# A nanobody against a bacterial cyclic nucleotide-binding domain protein

The target is a cyclic nucleotide-binding domain-containing protein from Bacteroidota, possibly one domain of it: MKEFKEHIKENFGALTNEEIEILQSFFYEEELTKNEFFAQTDKYCNKLSLVKSGLLRIYRLSDGKEITQWISTPNYFVTEISSFFFDQPSRLSIQALTNVELLTIDKQSYSELNKKLPKWKEIETQFIAKCFAVLEDRVFSHLSMSAEERYNVYFEQNRELFNLVPLQYIASILGMSAETFSRIRKRKAENS
The starting binder is a nanobody, with each chain numbered straight through from its first residue: QVQLQESGGGLVQAGGSLRLSCAASGNTSNIYRTGWYRQAPGKERELVASITTKDIIIYADSVKGRFTISRDNAKNTVYLQMNSLKPEDTAVYYCAAFDRRSGSTSDGPNQPYNYWGQGTQVTVSS

Predicted complex (target, then binder):
Amino acid sequence: MKEFKEHIKENFGALTNEEIEILQSFFYEEELTKNEFFAQTDKYCNKLSLVKSGLLRIYRLSDGKEITQWISTPNYFVTEISSFFFDQPSRLSIQALTNVELLTIDKQSYSELNKKLPKWKEIETQFIAKCFAVLEDRVFSHLSMSAEERYNVYFEQNRELFNLVPLQYIASILGMSAETFSRIRKRKAENS
Amino acid sequence: QVQLQESGGGLVQAGGSLRLSCAASGNTSNIYRTGWYRQAPGKERELVASITTKDIIIYADSVKGRFTISRDNAKNTVYLQMNSLKPEDTAVYYCAAFDRRSGSTSDGPNQPYNYWGQGTQVTVSS
Repeated sequence: MKEFKEHIKENFGALTNEEIEILQSFFYEEELTKNEFFAQTDKYCNKLSLVKSGLLRIYRLSDGKEITQWISTPNYFVTEISSFFFDQPSRLSIQALTNVELLTIDKQSYSELNKKLPKWKEIETQFIAKCFAVLEDRVFSHLSMSAEERYNVYFEQNRELFNLVPLQYIASILGMSAETFSRIRKRKAENS
Repeated sequence: QVQLQESGGGLVQAGGSLRLSCAASGNTSNIYRTGWYRQAPGKERELVASITTKDIIIYADSVKGRFTISRDNAKNTVYLQMNSLKPEDTAVYYCAAFDRRSGSTSDGPNQPYNYWGQGTQVTVSS
């Protein structure tokens, strides 16, 4: 398990050791057991966390059906943006797929962090920009690529998840049916 | 299963002092933040002060320099020392606690406070 300092340096710009200690002082350790919720649709999410270990499933309801949009993995932050940043009811549910270890900051402490460490706003902006770039690439992939092309890109970037996550969730992330996903996976296994 | 009990409210003259206490009982081991909120008639409930187990303290601008929040871990109690009281401090004061194990499933945007006390009246006469 990486130390907090390593997570921050790996994902964000240079902070001094003193600045990292200030940042670290605002976070507390939290655990979720499998199937527990970090955030639930129509409730409010007042926490932002760094994932230390485990996996979280991000999904949205459409006509009563769960549509899996993403899997959050270690070394990434997780929150429900509508609620945490905009004080709106959560549009997503975020649920533990495994036991999960988190470093968590509550919303009130987050406001104080922005005052105590002004450089944090730059880091926040860089994080949001990186998340937006990932989303842009995903939108483009759904507009321009075939199901098999999306599968190939995701597989090369996320090989380990194919052994850790129920494959129906990956199929959902890639915007394809379970049948199409299974057919592509079988063909790839035969050709490797 | 946390219960919060406020005490220390009452009537006081402007310029006076009161000390509010919030005693927590039950399964308190996961409480991370305890806060004082107040609500005057016809107004929305507002944060007055809060404190975490890591001593991160927040004060509303209107009370900075006059109010002091503190905690006594041995008694599971959080205090609000209110000095230089003004008539505009008149309100019902509520203690609230945030449980670190909460999955952020609160019903309102005003913090995920899982537990609220019944409130204690503070009245400041001119």
Every structure and every binding outcome below is computed, and none has been measured.

1. What happens when two CDR2 residues of the binder are trimmed together, K54N/I56V? Predicted binding is essentially unchanged, so the parent sequence stays as it was. K54 hydrogen-bonds to the backbone of the target's F27, while N54 does the same to the backbone of S25. I56 packs against the target's F26 and E112; V56 keeps only F26. Perhaps the pair is neutral because each swap preserves the basic character of its position, one polar and one hydrophobic.

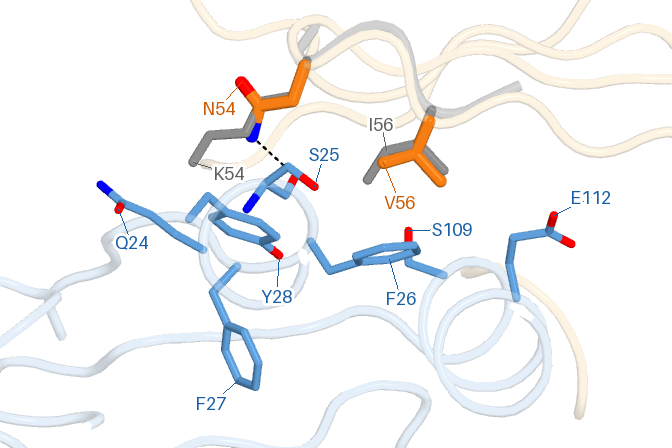
K54N/I56V in close-up, with the old side chains in gray, the new ones in orange and target residues including S25, F26, F27 and E112 in blue. In every panel, a dashed line is a polar contact in that particular model; the text follows the consensus of the predictions, so the two can differ.

2. Can the CDR3 loop take a positive charge and a small polar group, T105R/G108S? It can, but with no predicted gain or loss, and the parent sequence is kept. T105 rests on the target's Q40. R105 covers both Q40 and K43 and adds a backbone-to-backbone hydrogen bond with Y44, while position 108 has only slight contact before and after. Elsewhere, the binder's Y113 no longer packs on Q108. Placing arginine beside the target's K43 sets like charges close together, which may offset the added contact.

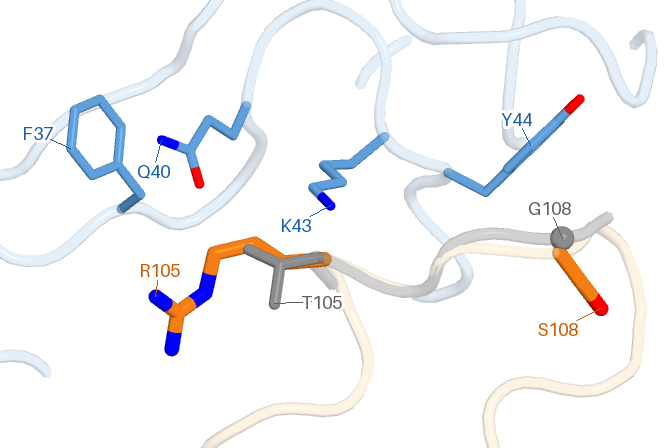
T105R/G108S beside the target's F37, Q40, K43 and Y44.

3. What if three positions change at once, R33S in CDR1 with S106W and Y113L in CDR3? This design is predicted to bind far worse, and the parent sequence stands. In the parent, R33 forms a salt bridge with the target's D106 and hydrogen bonds to Q108 and S109; S106 hydrogen-bonds to Y44 and N46; Y113 hydrogen-bonds to Q108 and packs on it. The model gives no trustworthy placement for the new side chains. Serine cannot replace arginine's charge, a likely part of the loss, but the three swaps are not separated here.

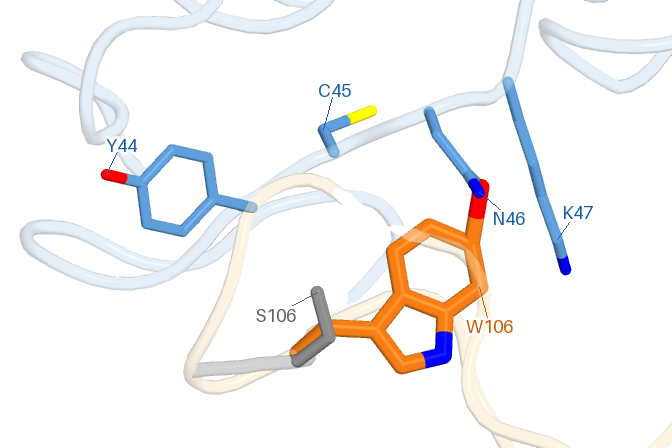
S106W near the target's Y44, C45, N46 and K47.

4. How does the interface respond to Y32N/S106N/G108H, one swap in CDR1 and two in CDR3? The trio is expected to hurt, and it is not carried forward. Y32 packs on the target's Y28, S106 hydrogen-bonds to Y44 and N46, and G108 only grazes Y44. Where the replacements settle cannot be said with confidence. Y32N removes an aromatic ring that faces another aromatic residue, which may contribute, but this design alone cannot say which swap matters.

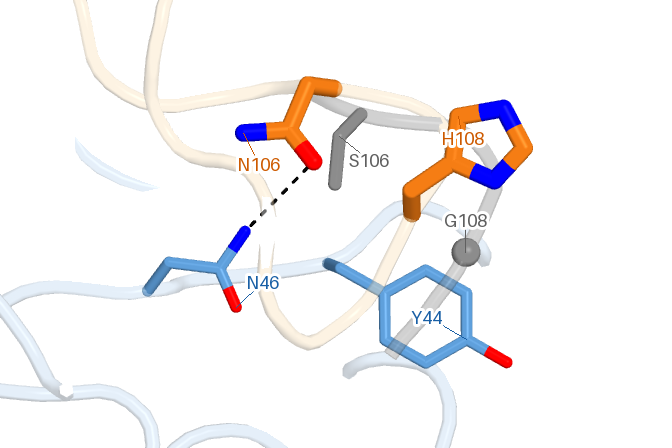
S106N/G108H near the target's Y44 and N46.

5. Could a tyrosine stand in for the CDR1 arginine while a proline enters CDR2, R33Y/I58P? The answer is a large predicted loss, so the parent sequence remains. R33 carries the salt bridge to the target's D106 and hydrogen bonds to Q108 and S109, while I58 packs on Q108 and E112. The new contacts cannot be modelled reliably. Tyrosine is large and can hydrogen-bond, but it lacks arginine's positive charge, as serine did. That shared feature hints that the charge matters, although R33 has never been changed alone, and proline may also disturb CDR2.

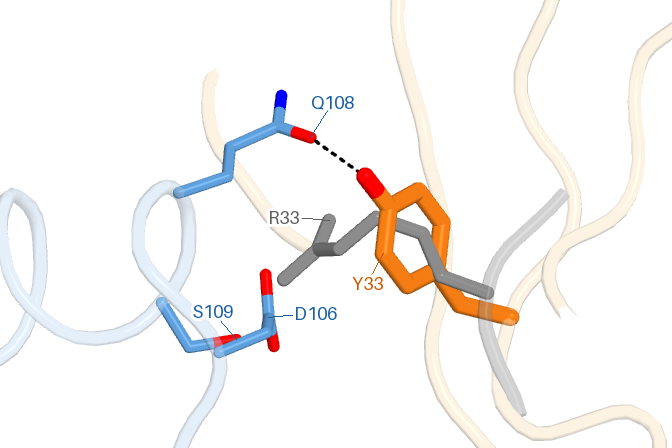
R33Y near the target's D106, Q108 and S109.

6. What follows from I56Y in CDR2 together with S102Q and Y113L in CDR3? Predicted binding is reduced, and the parent sequence is retained. The whole binder shifts. I56 touches the target's F26 and E112, whereas Y56 lies against Q24 and S25. S102 gives up its backbone hydrogen bond to K47, and L113 has only a faint contact with N46 in place of Y113's bond to Q108. R33 trades its salt bridge with D106 for one with E112. Leucine cannot make the side-chain hydrogen bond that tyrosine made, a possible part of the cost, but three swaps and a moved pose leave the cause open.

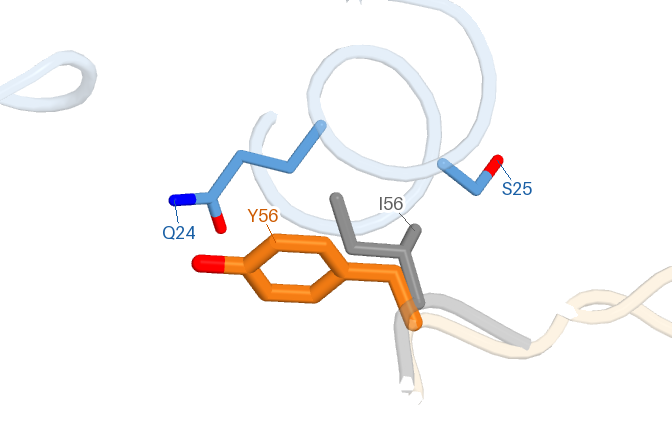
I56Y near the target's Q24 and S25, with the old binder laid onto the new pose.

7. Does it matter if three polar or charged contacts are reworked at once, Y32K/K54Q/Y113S? Overall, no change is predicted, and the swaps are not kept. K32 still packs on the target's Y28, and Q54 hydrogen-bonds to the backbones of S25 and F27, where K54 reached only F27. S113 finds no lasting partner in place of Q108. Other CDR3 contacts with K47, Y28 and N46 disappear, though R100 now reaches E30. The extra hydrogen bond of Q54 may help balance the losses, but the contacts do not settle it.

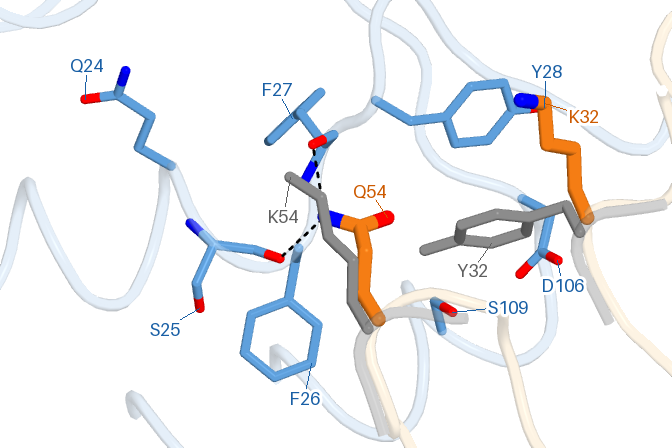
Y32K/K54Q near target residues including S25, F27, Y28 and D106.

8. Is an aromatic ring needed at position 98 in CDR3, or will F98L do? Leucine is predicted to do about as well, so there is nothing to carry forward. F98 packs on the target's K47 and D106; L98 has only a light touch on D106, and Y113 loses its packing on Q108. The change in predicted binding is smaller than these losses might suggest. Since both of F98's partners are charged, a hydrophobic ring may gain little from them.

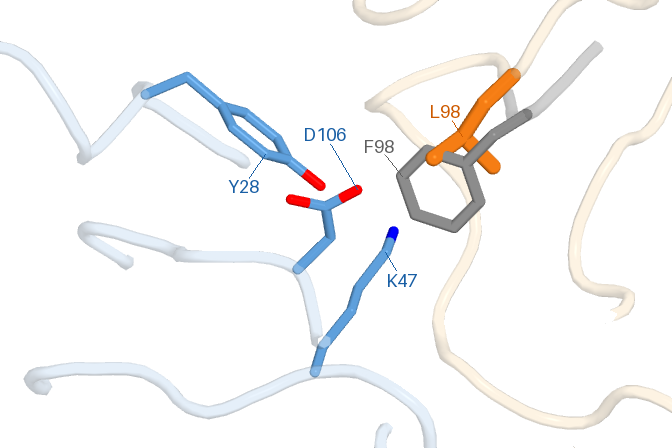
F98L near the target's Y28, K47 and D106.

9. Suppose only T105 changes, to asparagine: what does T105N do in CDR3? Predicted binding holds level, and the parent sequence is still the starting one. T105 packs on the target's Q40. N105 packs on Q40 and K43, hydrogen-bonds to the backbone of Q40, and pairs backbone to backbone with Y44. Y113, however, no longer packs on Q108. Asparagine's amide suits this polar loop, yet the added contacts do not translate into a predicted gain.

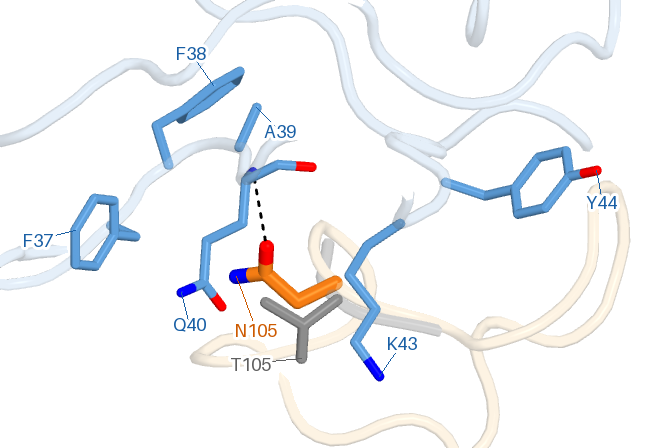
T105N near target residues including Q40, K43 and Y44.

10. What do three CDR3 swaps, R100N/D107V/P109I, do to the grip on the target's loop? The design is predicted to bind worse, and it is dropped. N100 keeps packing on the target's Y28 and adds hydrogen bonds, one to Y28 and one from its own backbone to K47. By contrast, V107 and I109 have no stable contact, where D107 had a salt bridge with K43 and P109 packed on Y44 and D87. Valine has no charge to offer K43, so losing that pairing may explain part of the drop.

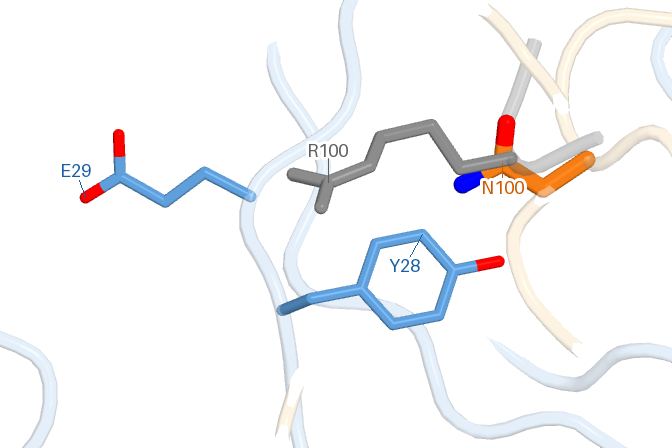
R100N near the target's Y28 and E29.

11. Now take one swap from the earlier trio by itself: what does Y32N do alone in CDR1? It is expected to hurt, and the parent sequence is unchanged. N32 still packs on the target's Y28, as Y32 did, while the binder's F98 lets go of K47. Asparagine offers less surface and no aromatic ring, a plausible reason for the loss. The inference needs care, because Y32K, within its own trio, came out level.

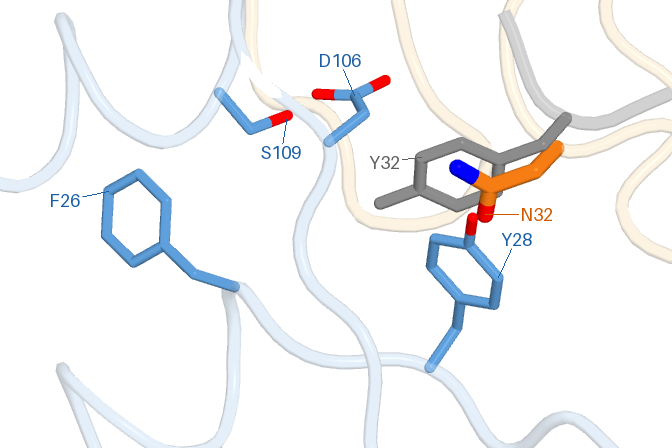
Y32N near the target's F26, Y28, D106 and S109.

12. Is there room for a bulky ring in CDR2 and a polar side chain in CDR3, I58W/G103N? Predicted binding is much the same, and the pair is not adopted. I58 packs on the target's Q108 and E112; W58 merely skims S111 and E112. N103 keeps only a weak contact with F37. Y37 and Y113 both lose contacts with Q108, but S104 now packs on K47, N110 bonds through its backbone to N46, and Q111 reaches D106. These gains may balance the losses.

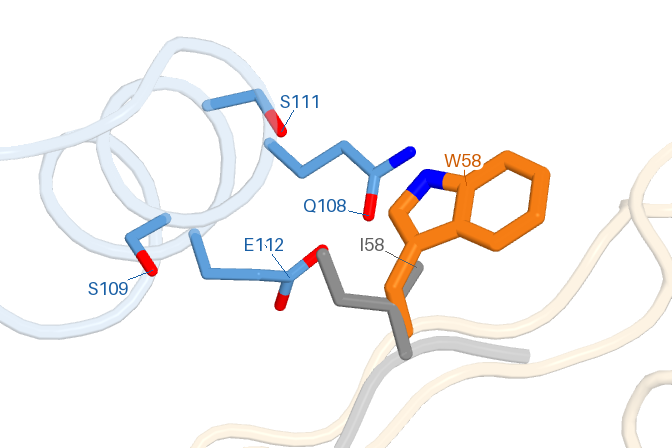
I58W near the target's Q108, S109, S111 and E112.

13. What if T105N returns with two CDR3 companions, T105N/S106T/P112I? This time the design is predicted to bind better, and all three swaps enter the parent sequence. N105 hydrogen-bonds to the backbones of the target's F37 and Q40 and packs on A39, Q40 and K43. T106 keeps the hydrogen bonds that S106 made to Y44 and N46. I112 packs on N46, D106 and Q108, where P112 met only N46. As T105N alone was neutral, the gain must involve the companions; isoleucine's broader hydrophobic contact may help.

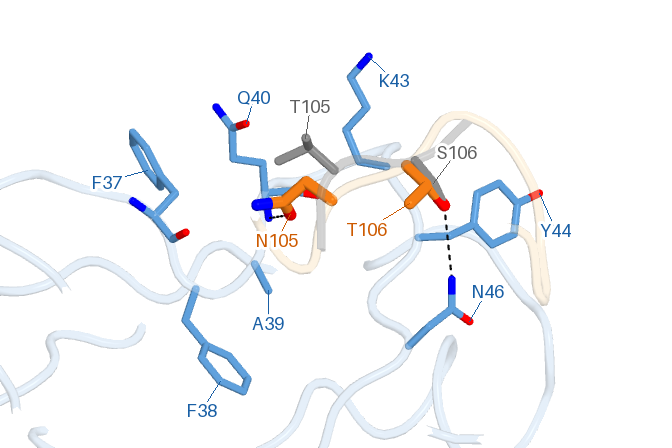
T105N/S106T near target residues including Q40, K43, Y44 and N46.

14. Does K54N/I56V, neutral at first, behave differently in the new parent sequence? Yes: a gain is predicted, and both CDR2 swaps are carried forward. N54 hydrogen-bonds to the backbones of the target's S25 and F27, where K54 bonded only to F27's. V56 stays on F26 but leaves E112. Asparagine's second hydrogen bond may help, as the short polar side chain suits exposed backbone. Why the pair pays off only in this setting is not clear from the contacts.

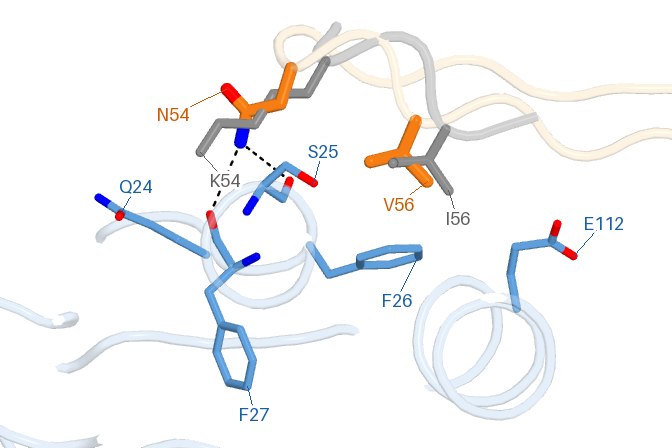
K54N/I56V near the target's Q24, S25, F26, F27 and E112.

15. What if CDR1 loses its tyrosine to alanine while CDR2 regains isoleucine, Y32A/V56I? The result is a large predicted loss, and the parent sequence keeps Y32 and V56. Both new residues still touch the old partners, A32 on the target's Y28 and I56 on F26, but R33 loses its hydrogen bond to Q108. Alanine is far smaller than tyrosine and not aromatic, so the loss of Y32 is a reasonable suspect, though V56I came with it.

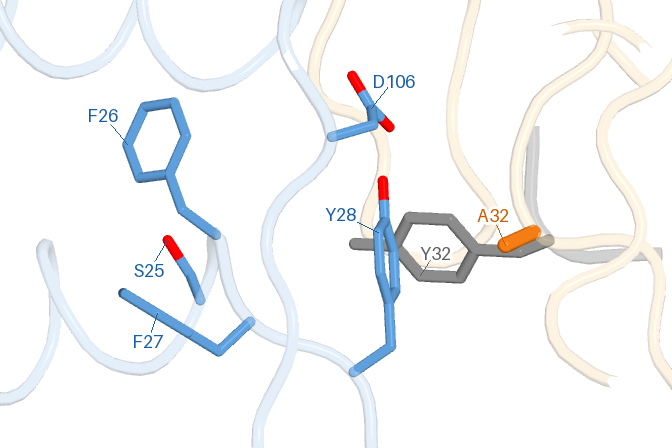
Y32A near target residues including F26, Y28 and D106.

16. Can two hydrophobic positions turn polar, I57N in CDR2 and I112K in CDR3? The pair is predicted to bind worse and is left out. I57 only brushes the target's E112 and K116, but I112 packs on N46, D106 and Q108. In the altered pose, neither replacement holds a stable contact. Lysine is charged and lacks isoleucine's branched hydrophobic surface, which may explain why that packing is lost, but the two swaps are not tested apart.

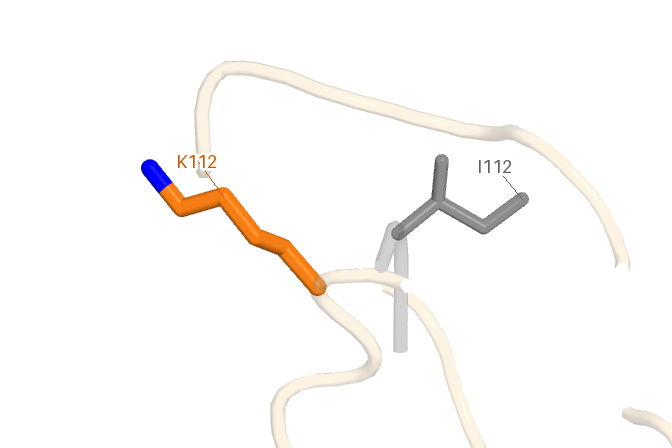
I112K with the old binder laid onto the new pose; no target residue is close enough to be drawn.

17. What does a larger, ring-bearing polar residue do at position 50 in CDR2, S50H? It is predicted to bind better, and it joins the parent sequence. S50 hydrogen-bonds to the target's Q108. H50 instead hydrogen-bonds to S25 and packs on S25 and F26. The binder shifts: Y32 gains hydrogen bonds to D106 and S109, and R33 packs on F26 but gives up its salt bridge with D106. Histidine can both hydrogen-bond and stack its ring on a neighbor, which may suit S25 beside F26.

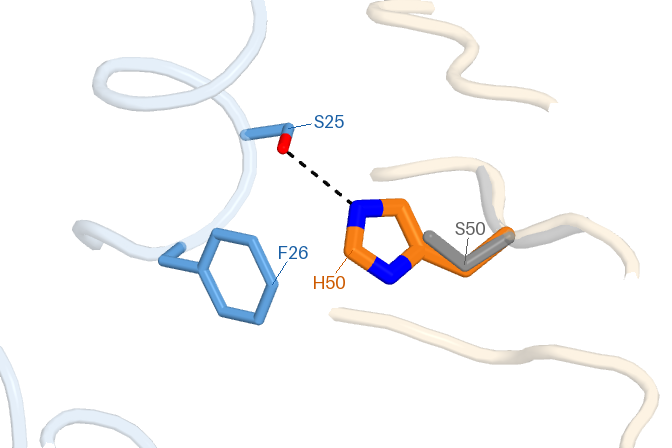
S50H near the target's S25 and F26, with the old binder laid onto the new pose.

18. Will CDR3 accept a hydrophobic side chain in place of a small polar one, S104L? Predicted binding falls sharply, and S104 stays. Its backbone hydrogen bond to the target's N46 is gone, and L104 makes only marginal contact with Y44 and N46. Farther away, R33 loses its salt bridge with E112, and Y37 and V56 lose packing. N105 gains contact with A39 and K43, evidently not enough. Leucine is bulkier than serine and cannot hydrogen-bond through its side chain, so it may fit this polar stretch poorly.

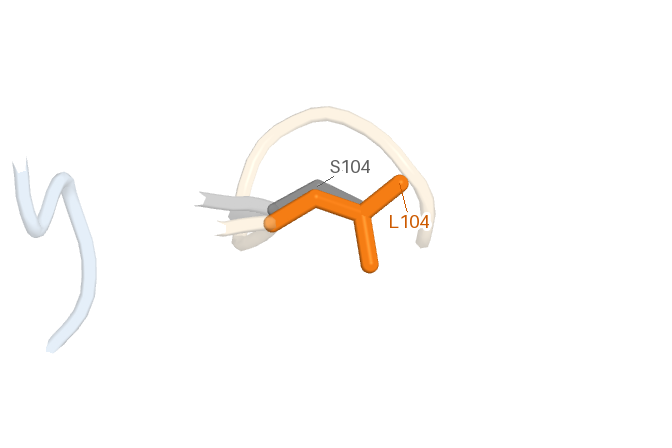
S104L in close-up; no target residue is close enough to be drawn.

The best design overall carries S50H/K54N/I56V/T105N/S106T/P112I and is predicted to bind far better than the starting binder: QVQLQESGGGLVQAGGSLRLSCAASGNTSNIYRTGWYRQAPGKERELVAHITTNDVIIYADSVKGRFTISRDNAKNTVYLQMNSLKPEDTAVYYCAAFDRRSGSNTDGPNQIYNYWGQGTQVTVSS

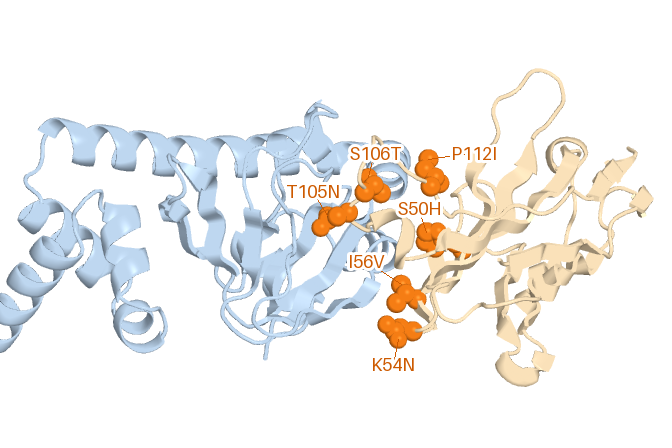
The whole final complex, with the target in pale blue, the binder in pale orange and the side chains that differ from the start as orange spheres.

What, then, does this target want from a binder? The predictions favor a positive charge at 33, which faces the target's acidic D106 or E112, though both replacements were tested alongside other swaps. They favor tyrosine at 32: asparagine alone hurts, while lysine in a trio is tolerated. In CDR2, histidine at 50 helps by itself, and asparagine at 54 with valine at 56 helps as a pair, but only in the later parent sequence.

In CDR3, the target's polar loop around Q40 to N46 favors small polar residues. Serine at 104 should stay, and asparagine at 105 with threonine at 106 works when isoleucine sits at 112. An acidic residue at 107 matches K43, although its loss was never isolated. Positions 58 and 98 look more forgiving, since tryptophan (paired with G103N) and leucine leave predicted binding level. The swaps to avoid are leucine at 104 and, with less certainty, an uncharged residue at 33 or lysine at 112.